Target, a SnoaL-like domain-containing protein from Sphingomonas: MGLSSVDPVTKLELHEVLSRYCWALDHHDAGEWEQLFTVDARFAKCGMDTIEGRAGIMRVPDDIQARGHGNWRHHFTNIIVDRAASGREMKVRAFLTIRDCLTGDPVASADCVILMRRTDHWRIASFEGVSVCKGAGLPRASVGEAEVRVH

Starting design, a 78-residue minibinder: NNLTFDESVKEALKKYNIPMTKKETDELIKLIKKGDKLGILEFLFKWIKKERKEHGPDAAQNADAFATSLEKIMKRFR

Predicted complex (target, then binder):
Amino acid sequence: MGLSSVDPVTKLELHEVLSRYCWALDHHDAGEWEQLFTVDARFAKCGMDTIEGRAGIMRVPDDIQARGHGNWRHHFTNIIVDRAASGREMKVRAFLTIRDCLTGDPVASADCVILMRRTDHWRIASFEGVSVCKGAGLPRASVGEAEVRVH
Amino acid sequence: NNLTFDESVKEALKKYNIPMTKKETDELIKLIKKGDKLGILEFLFKWIKKERKEHGPDAAQNADAFATSLEKIMKRFR
Repeated sequence: MGLSSVDPVTKLELHEVLSRYCWALDHHDAGEWEQLFTVDARFAKCGMDTIEGRAGIMRVPDDIQARGHGNWRHHFTNIIVDRAASGREMKVRAFLTIRDCLTGDPVASADCVILMRRTDHWRIASFEGVSVCKGAGLPRASVGEAEVRVH
Repeated sequence: NNLTFDESVKEALKKYNIPMTKKETDELIKLIKKGDKLGILEFLFKWIKKERKEHGPDAAQNADAFATSLEKIMKRFR
């Protein structure tokens, strides 16, 4: 896959959306979070049911606050911007990492494919995050069920 | 502002070129008067899907800006 032909200003604007995603989520800014998504957006995380529509997506900051208590930090890195096949959306790939900054523990790592659409401003139309599974490439399929480090 | 609540909603429909039927408009106004924000978003989501099914993927492009204007209308009258 060759280098993207998307202009630099558009790339910066899409990067801003990802930055606002992280800030809104980690600071429980529901108003900013709501504006990052189209009304018909989909939101899918590894192996979980897809959330369809902004109304359902608006619950995500509450869930993150309940689990992380304000101590989680989301980071997007390794960001690649392409024009989506439709031509009206931009396709953004990124790594997502989440760390608990109180405990120092990793919370999650995911590979993300994000479709963004410009309406009155750039908004996420589709978010799909696939966790980088611990068991990827491991030889024993039964290990991943209960064999997390407990010590 | 001199506009009634119903006039404000109708003005927003025109501003954002939202081709809702009279029945759809009346249902939307009911939700807005109740302050049912999640219901408004679910209504708009279903409306967008119907529009795109009937008129192609480019339909309803202004729905997001329209949703924002409805929130402002709710604040002004509540």

The site on the target runs from Glu34 and Gln35 through a loop carrying Val39 and Asp40, and includes Glu52 to Ala55, Met58, Arg88 and a stretch from Arg117 to Arg123. The binder meets it with helices 3 and 4 and the loop between them. Every structure and binding effect described here is computed, not measured.

## Mutant 1

On the binder, leucine 41 goes to lysine and phenylalanine 45 to glycine. Leu41 packs against target Arg54 and Ala55, Phe45 against Asp40, Glu52 and Gly53. Predicted affinity falls sharply, and no reliable pose emerges. Both mutations probably cost hydrophobic packing.

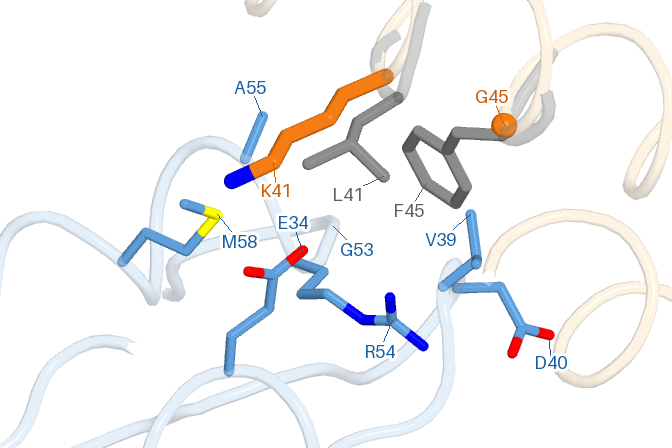
Leucine 41 to lysine and phenylalanine 45 to glycine, overlaid on the parent pose near Asp40 and Arg54, with old side chains gray, new ones orange and target residues blue. These views use one predicted model apiece and draw its polar contacts as dashes; a bond that most other predictions lack is treated as absent in the text.

## Mutant 2

Lysine 37 goes to glutamine, aspartate 64 to threonine and alanine 65 to proline. Lys37 pairs with target Glu34, and Ala65 contacts Asp120. Asp64 bonds to target Arg54 and the Val39 backbone, nestling among Thr38, Thr119 and Arg123. The predicted loss is large, with no dependable pose. I suspect the loss of Asp64's polar network.

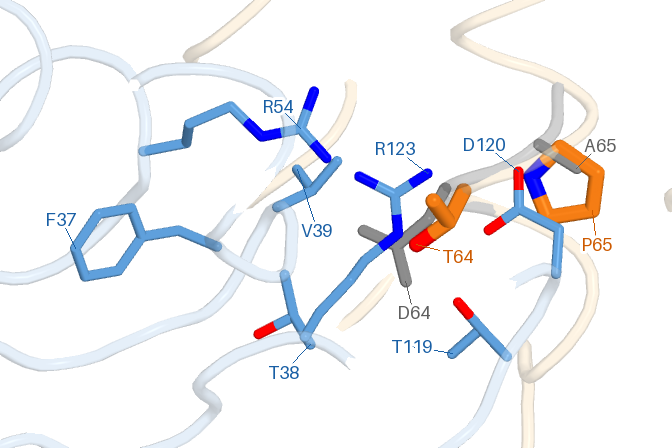
Aspartate 64 to threonine and alanine 65 to proline, overlaid near target Val39, Arg54 and Asp120.

## Mutant 3

Aspartate 26, away from the interface, goes to lysine, glutamate 42, against target Ala55, to asparagine, and phenylalanine 45, over Asp40, Glu52 and Gly53, to leucine. Predicted binding improves, and this becomes the parent. Lys26 stays clear and Asn42 only grazes Ala55. Leu45 retains Asp40 and Gly53, perhaps making room for a new salt bridge from binder Lys49 to target Glu52.

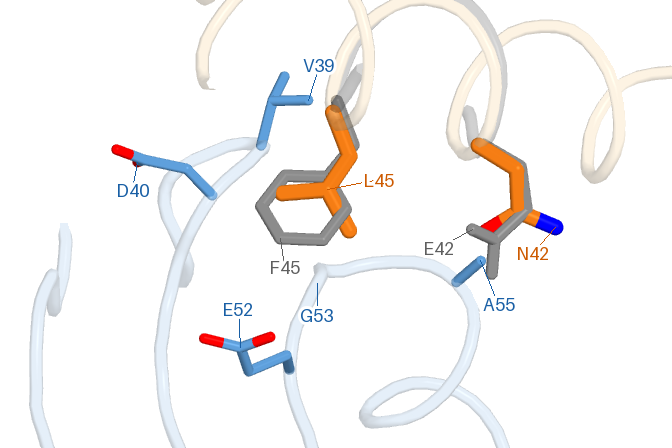
Phenylalanine 45 to leucine and glutamate 42 to asparagine, near target Asp40, Glu52 and Ala55.

## Mutant 4

Leucine 38, against target Ala55 and Met58, goes to isoleucine, and aspartate 64, paired with Arg54, to phenylalanine. The mutant scores far below the parent and cannot be placed confidently. A bulky ring seems ill suited to the aspartate's polar niche.

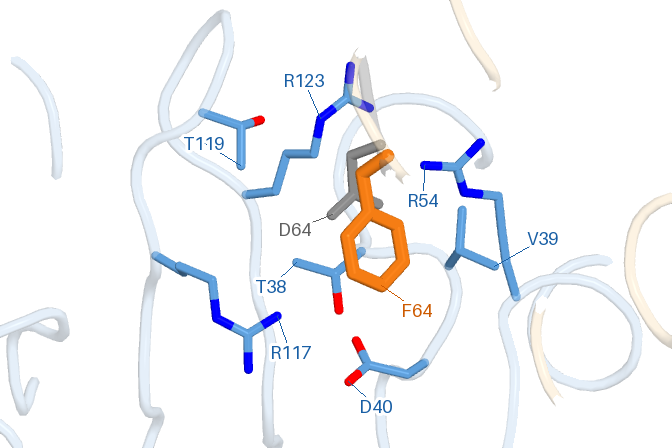
Aspartate 64 to phenylalanine, overlaid near target Val39, Arg54 and Arg123.

## Mutant 5

Leucine 44 goes to tryptophan, isoleucine 48 to valine and alanine 65 to glycine. Leu44 brushes target Val39, Ile48 covers Val39 and Asp40, and Ala65 has no steady partner. The combination is predicted to be strongly deleterious, leaving the pose uncertain. Crowding at 44, thinner packing at 48 or a looser helix could each contribute.

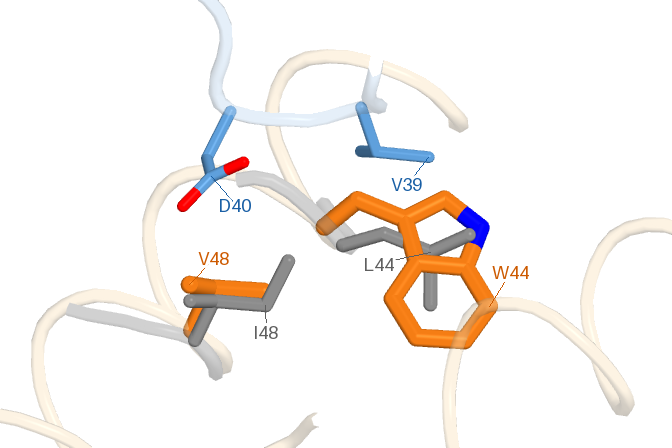
Isoleucine 48 to valine and leucine 44 to tryptophan, overlaid near target Val39 and Asp40.

## Mutant 6

Leucine 45, on target Asp40 and Gly53, returns to phenylalanine, and alanine 63, grazing Val39, goes to methionine. Predicted affinity falls. Met63 gains no real contact. The ring reaches target Glu52, but binder Lys49 loses its bridge there, suggesting that they compete.

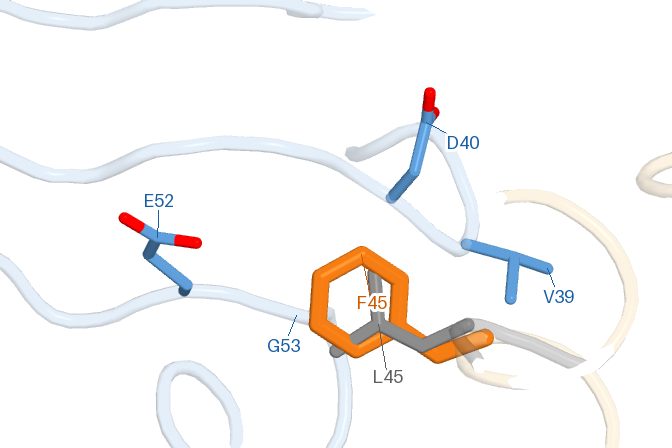
Leucine 45 to phenylalanine, near target Asp40, Glu52 and Gly53.

## Mutant 7

Glutamine 61, against target Arg88, goes to methionine, and alanine 65, without a steady contact, to proline. A predicted gain makes this the parent. Met61 lies against target Arg117, plausibly using its aliphatic stem, and Pro65 skims Thr119 and Asp120. Proline is tolerated here, so mutant 2 probably suffered from its other mutations.

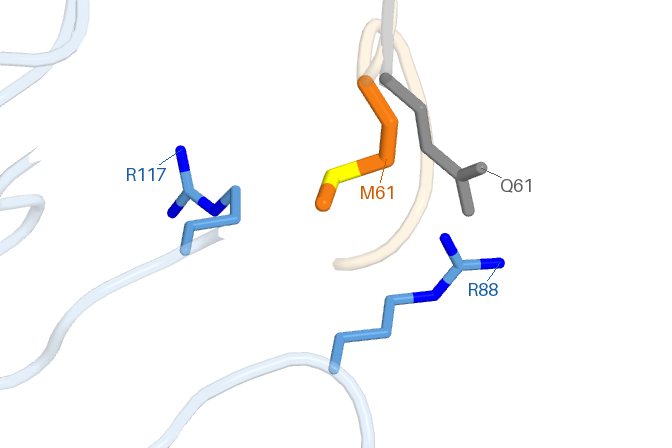
Glutamine 61 to methionine, near target Arg88 and Arg117.

## Mutant 8

Leucine 45, now over target Asp40, Glu52 and Gly53, goes to tyrosine, and arginine 52, bridged to Asp40, to aspartate. Predicted binding is reduced. Tyr45 keeps those contacts, but the binder's Lys49 bridge again disappears. Binder Asp52 probably repels the target aspartate that the arginine attracted.

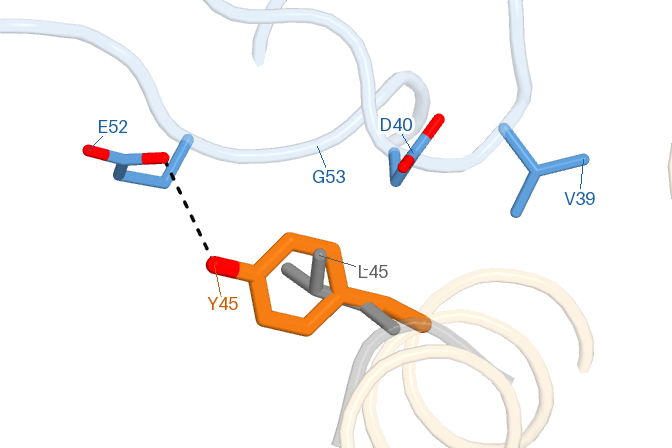
Leucine 45 to tyrosine, near target Asp40, Glu52 and Gly53.

## Mutant 9

Leucine 41, on target Arg54 and Ala55, goes to isoleucine. Isoleucine 48 goes to methionine and arginine 52 to histidine, both beside target Asp40. This scores below the parent. Ile41 adds target Met58 and Met48 keeps its packing, but His52 hardly reaches Asp40, so the missing salt bridge is a likely cost.

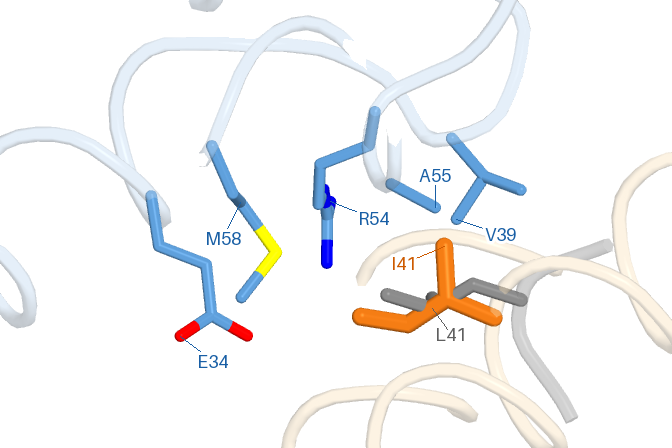
Leucine 41 to isoleucine, near target Arg54, Ala55 and Met58.

## Mutant 10

Leucine 44 goes to methionine, isoleucine 48 to valine and arginine 52 to isoleucine, all facing the target's Val39–Asp40 loop. Predicted affinity falls steeply, without a credible pose. Less packing and no charge partner for Asp40 may together release this loop.

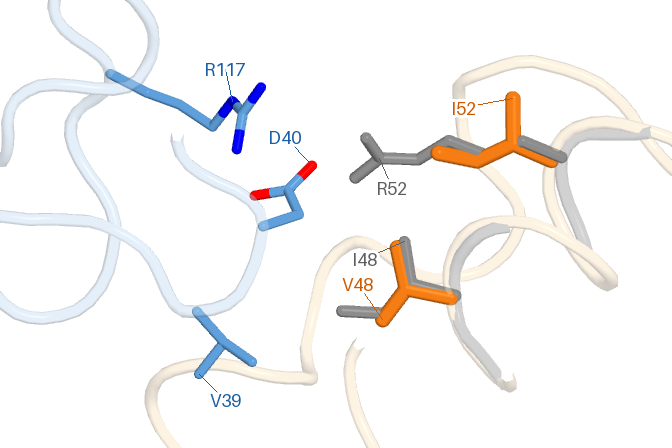
Isoleucine 48 to valine and arginine 52 to isoleucine, overlaid near target Val39, Asp40 and Arg117.

## Mutant 11

Aspartate 6, outside the interface, goes to glutamate, as does methionine 61, which rests on target Arg117. The predicted loss is large, and no pose is convincing. Although glutamate might have paired with arginine, this spot seems to prefer an uncharged side chain.

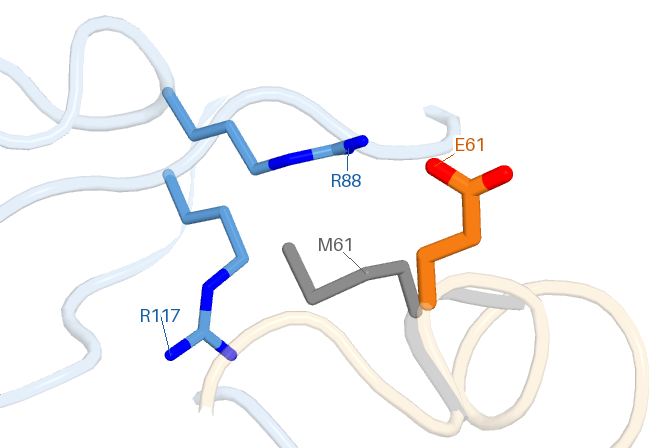
Methionine 61 to glutamate, overlaid near target Arg88 and Arg117.

## Mutant 12

Asparagine 42, skimming target Ala55, returns to glutamate, and aspartate 58, bridged to Arg88, goes to asparagine. The pair is predicted to be neutral, and the parent stays. Glu42 remains peripheral, while Asn58 hydrogen-bonds to target Arg88, apparently an adequate substitute.

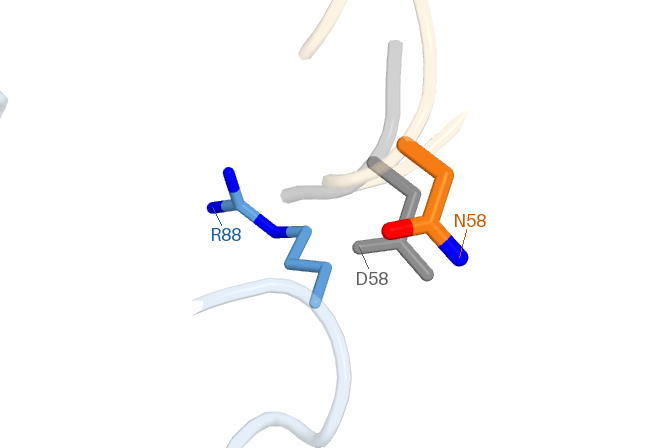
Aspartate 58 to asparagine, beside target Arg88.

## Mutant 13

Leucine 41, on target Arg54 and Ala55, goes to phenylalanine, and leucine 44, at the edge of Val39, to lysine. Predicted binding is greatly reduced, with no settled pose. The ring may be too large, or the charge unwelcome among hydrophobic neighbours.

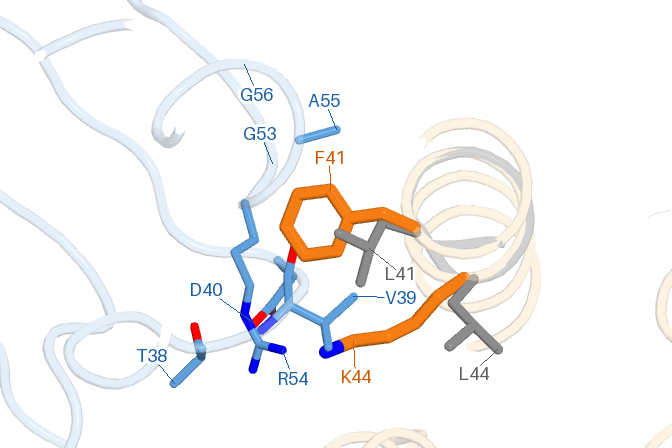
Leucine 41 to phenylalanine and leucine 44 to lysine, overlaid near target Val39, Arg54 and Ala55.

## Mutant 14

Leucine 45 returns to phenylalanine, methionine 61 to glutamine and proline 65 to alanine. The outgoing residues touch target Glu52, Arg117 and Asp120, respectively. Predicted affinity falls. Gln61 leaves Arg117, and a ring at 45 once more accompanies loss of the binder's Lys49 bridge; both probably matter.

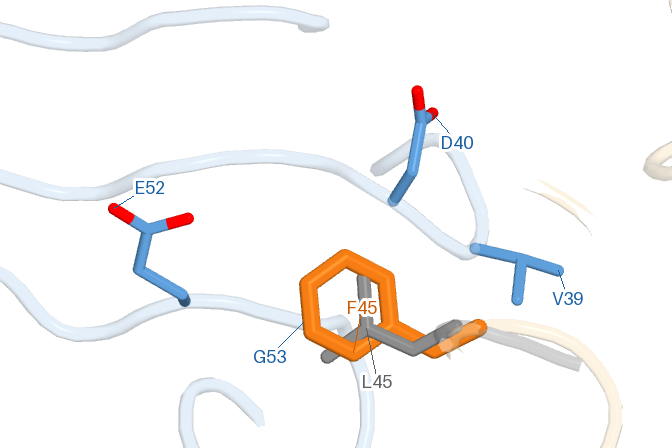
Leucine 45 to phenylalanine, beside target Asp40, Glu52 and Gly53.

## Mutant 15

Alanine 63 goes to valine and alanine 67 to tyrosine. Both lightly touch target Val39, and Ala67 also Arg54. The pair is predicted to be beneficial and is carried forward. Val63 and binder Leu41 now pack against Val39, while Tyr67 brushes Glu34, Val39 and Arg54. Better burial of the target valine is the likely reason.

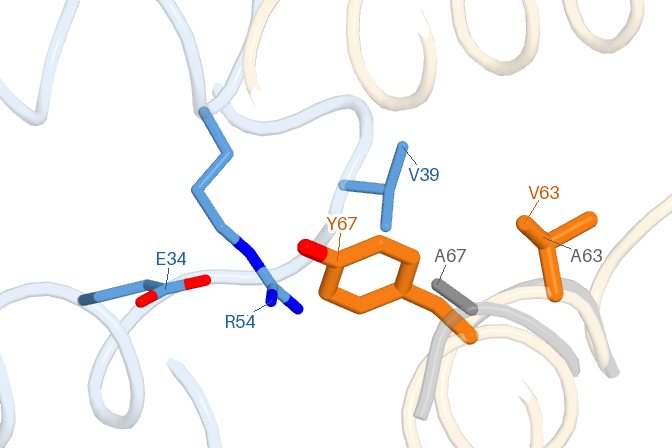
Alanine 67 to tyrosine and alanine 63 to valine, near target Glu34, Val39 and Arg54.

## Mutant 16

Asparagine 42, grazing target Ala55, goes to valine, and threonine 68, hydrogen-bonded to Asp120, to arginine. The mutant scores far below the parent, its pose unresolved. A long cation may fit poorly so near target Arg123.

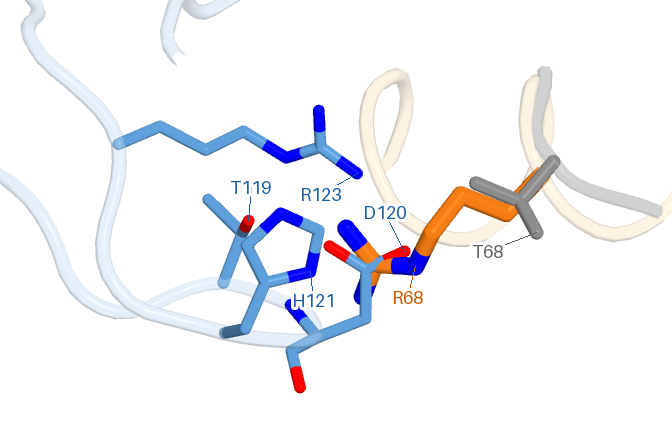
Threonine 68 to arginine, overlaid near target Asp120 and Arg123.

## Mutant 17

Aspartate 58, paired with target Arg88, goes to glutamine, and aspartate 64, now bridging Arg54 and Arg123, to proline. A large predicted loss follows, with no trustworthy pose. Since 58 accepted an amide earlier, losing the carboxylate at 64 is the likelier cause.

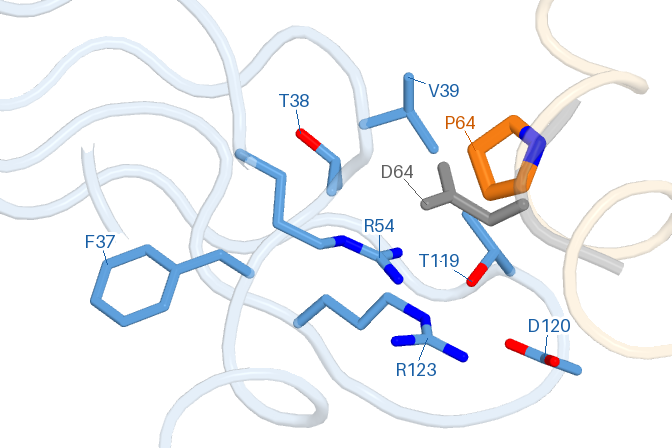
Aspartate 64 to proline, overlaid near target Val39, Arg54 and Arg123.

## Mutant 18

Leucine 41, against target Val39, Arg54 and Ala55, goes to alanine, and proline 65, against Asp120, to tyrosine. Predicted affinity falls sharply. Tyr65 hydrogen-bonds to the target's Thr119 backbone, but Ala41 retains only Ala55. New polar contacts apparently cannot repay the lost packing.

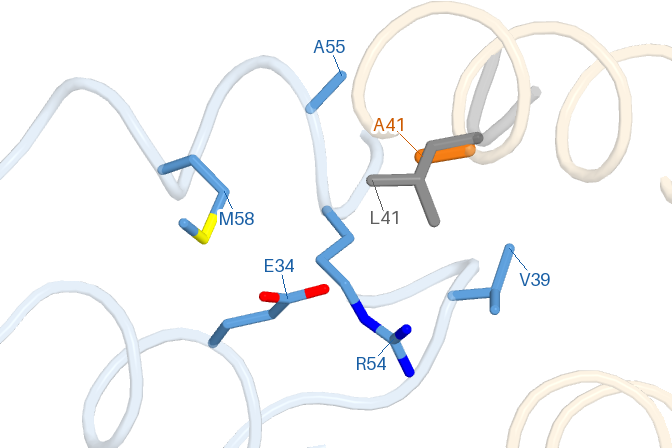
Leucine 41 to alanine, near target Val39, Arg54 and Ala55.

## Mutant 19

Leucine 44, brushing target Val39, goes to asparagine, and glutamate 71, near the like-charged Glu34, to leucine. Predicted binding is much reduced. Both new residues still skim those partners, and binder Leu38 leaves target Met58. These contacts hardly explain so large a loss; Leu44 may support the binder's own fold.

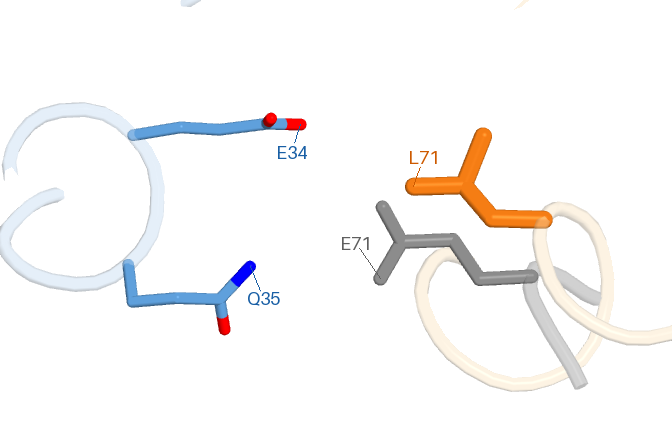
Glutamate 71 to leucine, near target Glu34 and Gln35.

## What the target wants

The best design is mutant 15, which also carries the mutations of mutants 3 and 7. It has a confidently modelled interface and predicted binding far above the start.

Final sequence: NNLTFDESVKEALKKYNIPMTKKETKELIKLIKKGDKLGILNFLLKWIKKERKEHGPDAAMNVDPFYTSLEKIMKRFR

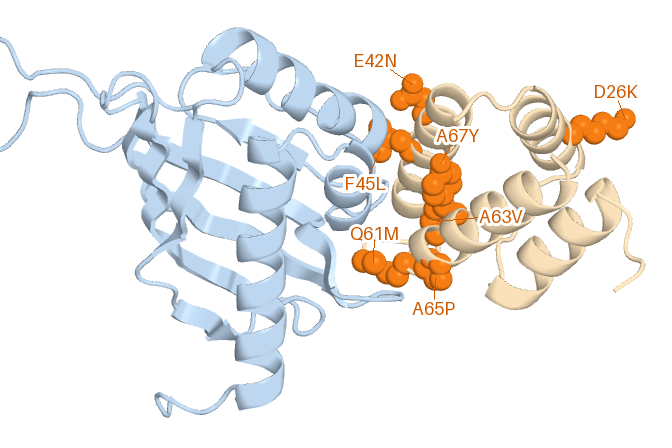
The final complex, with the target pale blue, the binder pale orange and side chains differing from the start as orange spheres.

The predictions favor aliphatic packing around target Val39 and Ala55, supplied by binder Leu38, Leu41, Ile48 and Val63, with Tyr67 at the rim. They also favor keeping Leu44, despite its slight contact. At 45 they prefer leucine, which leaves Lys49 paired with target Glu52, and they favor Met61 against target Arg117, alongside Pro65.

Around this packing, the models pair binder Asp64 with target Arg54, Arg123 and the Val39 backbone, binder Arg52 with target Asp40, and binder Lys37 with target Glu34. Binder Thr68 bonds to target Asp120, and either aspartate or asparagine at 58 serves target Arg88.

The predictions disfavor replacing binder Asp64 or Arg52, rings at 45, shortening 41 or 48, charge at 41, 44 or 61, and arginine at 68. Because every mutant combines mutations, each single-position preference remains an inference.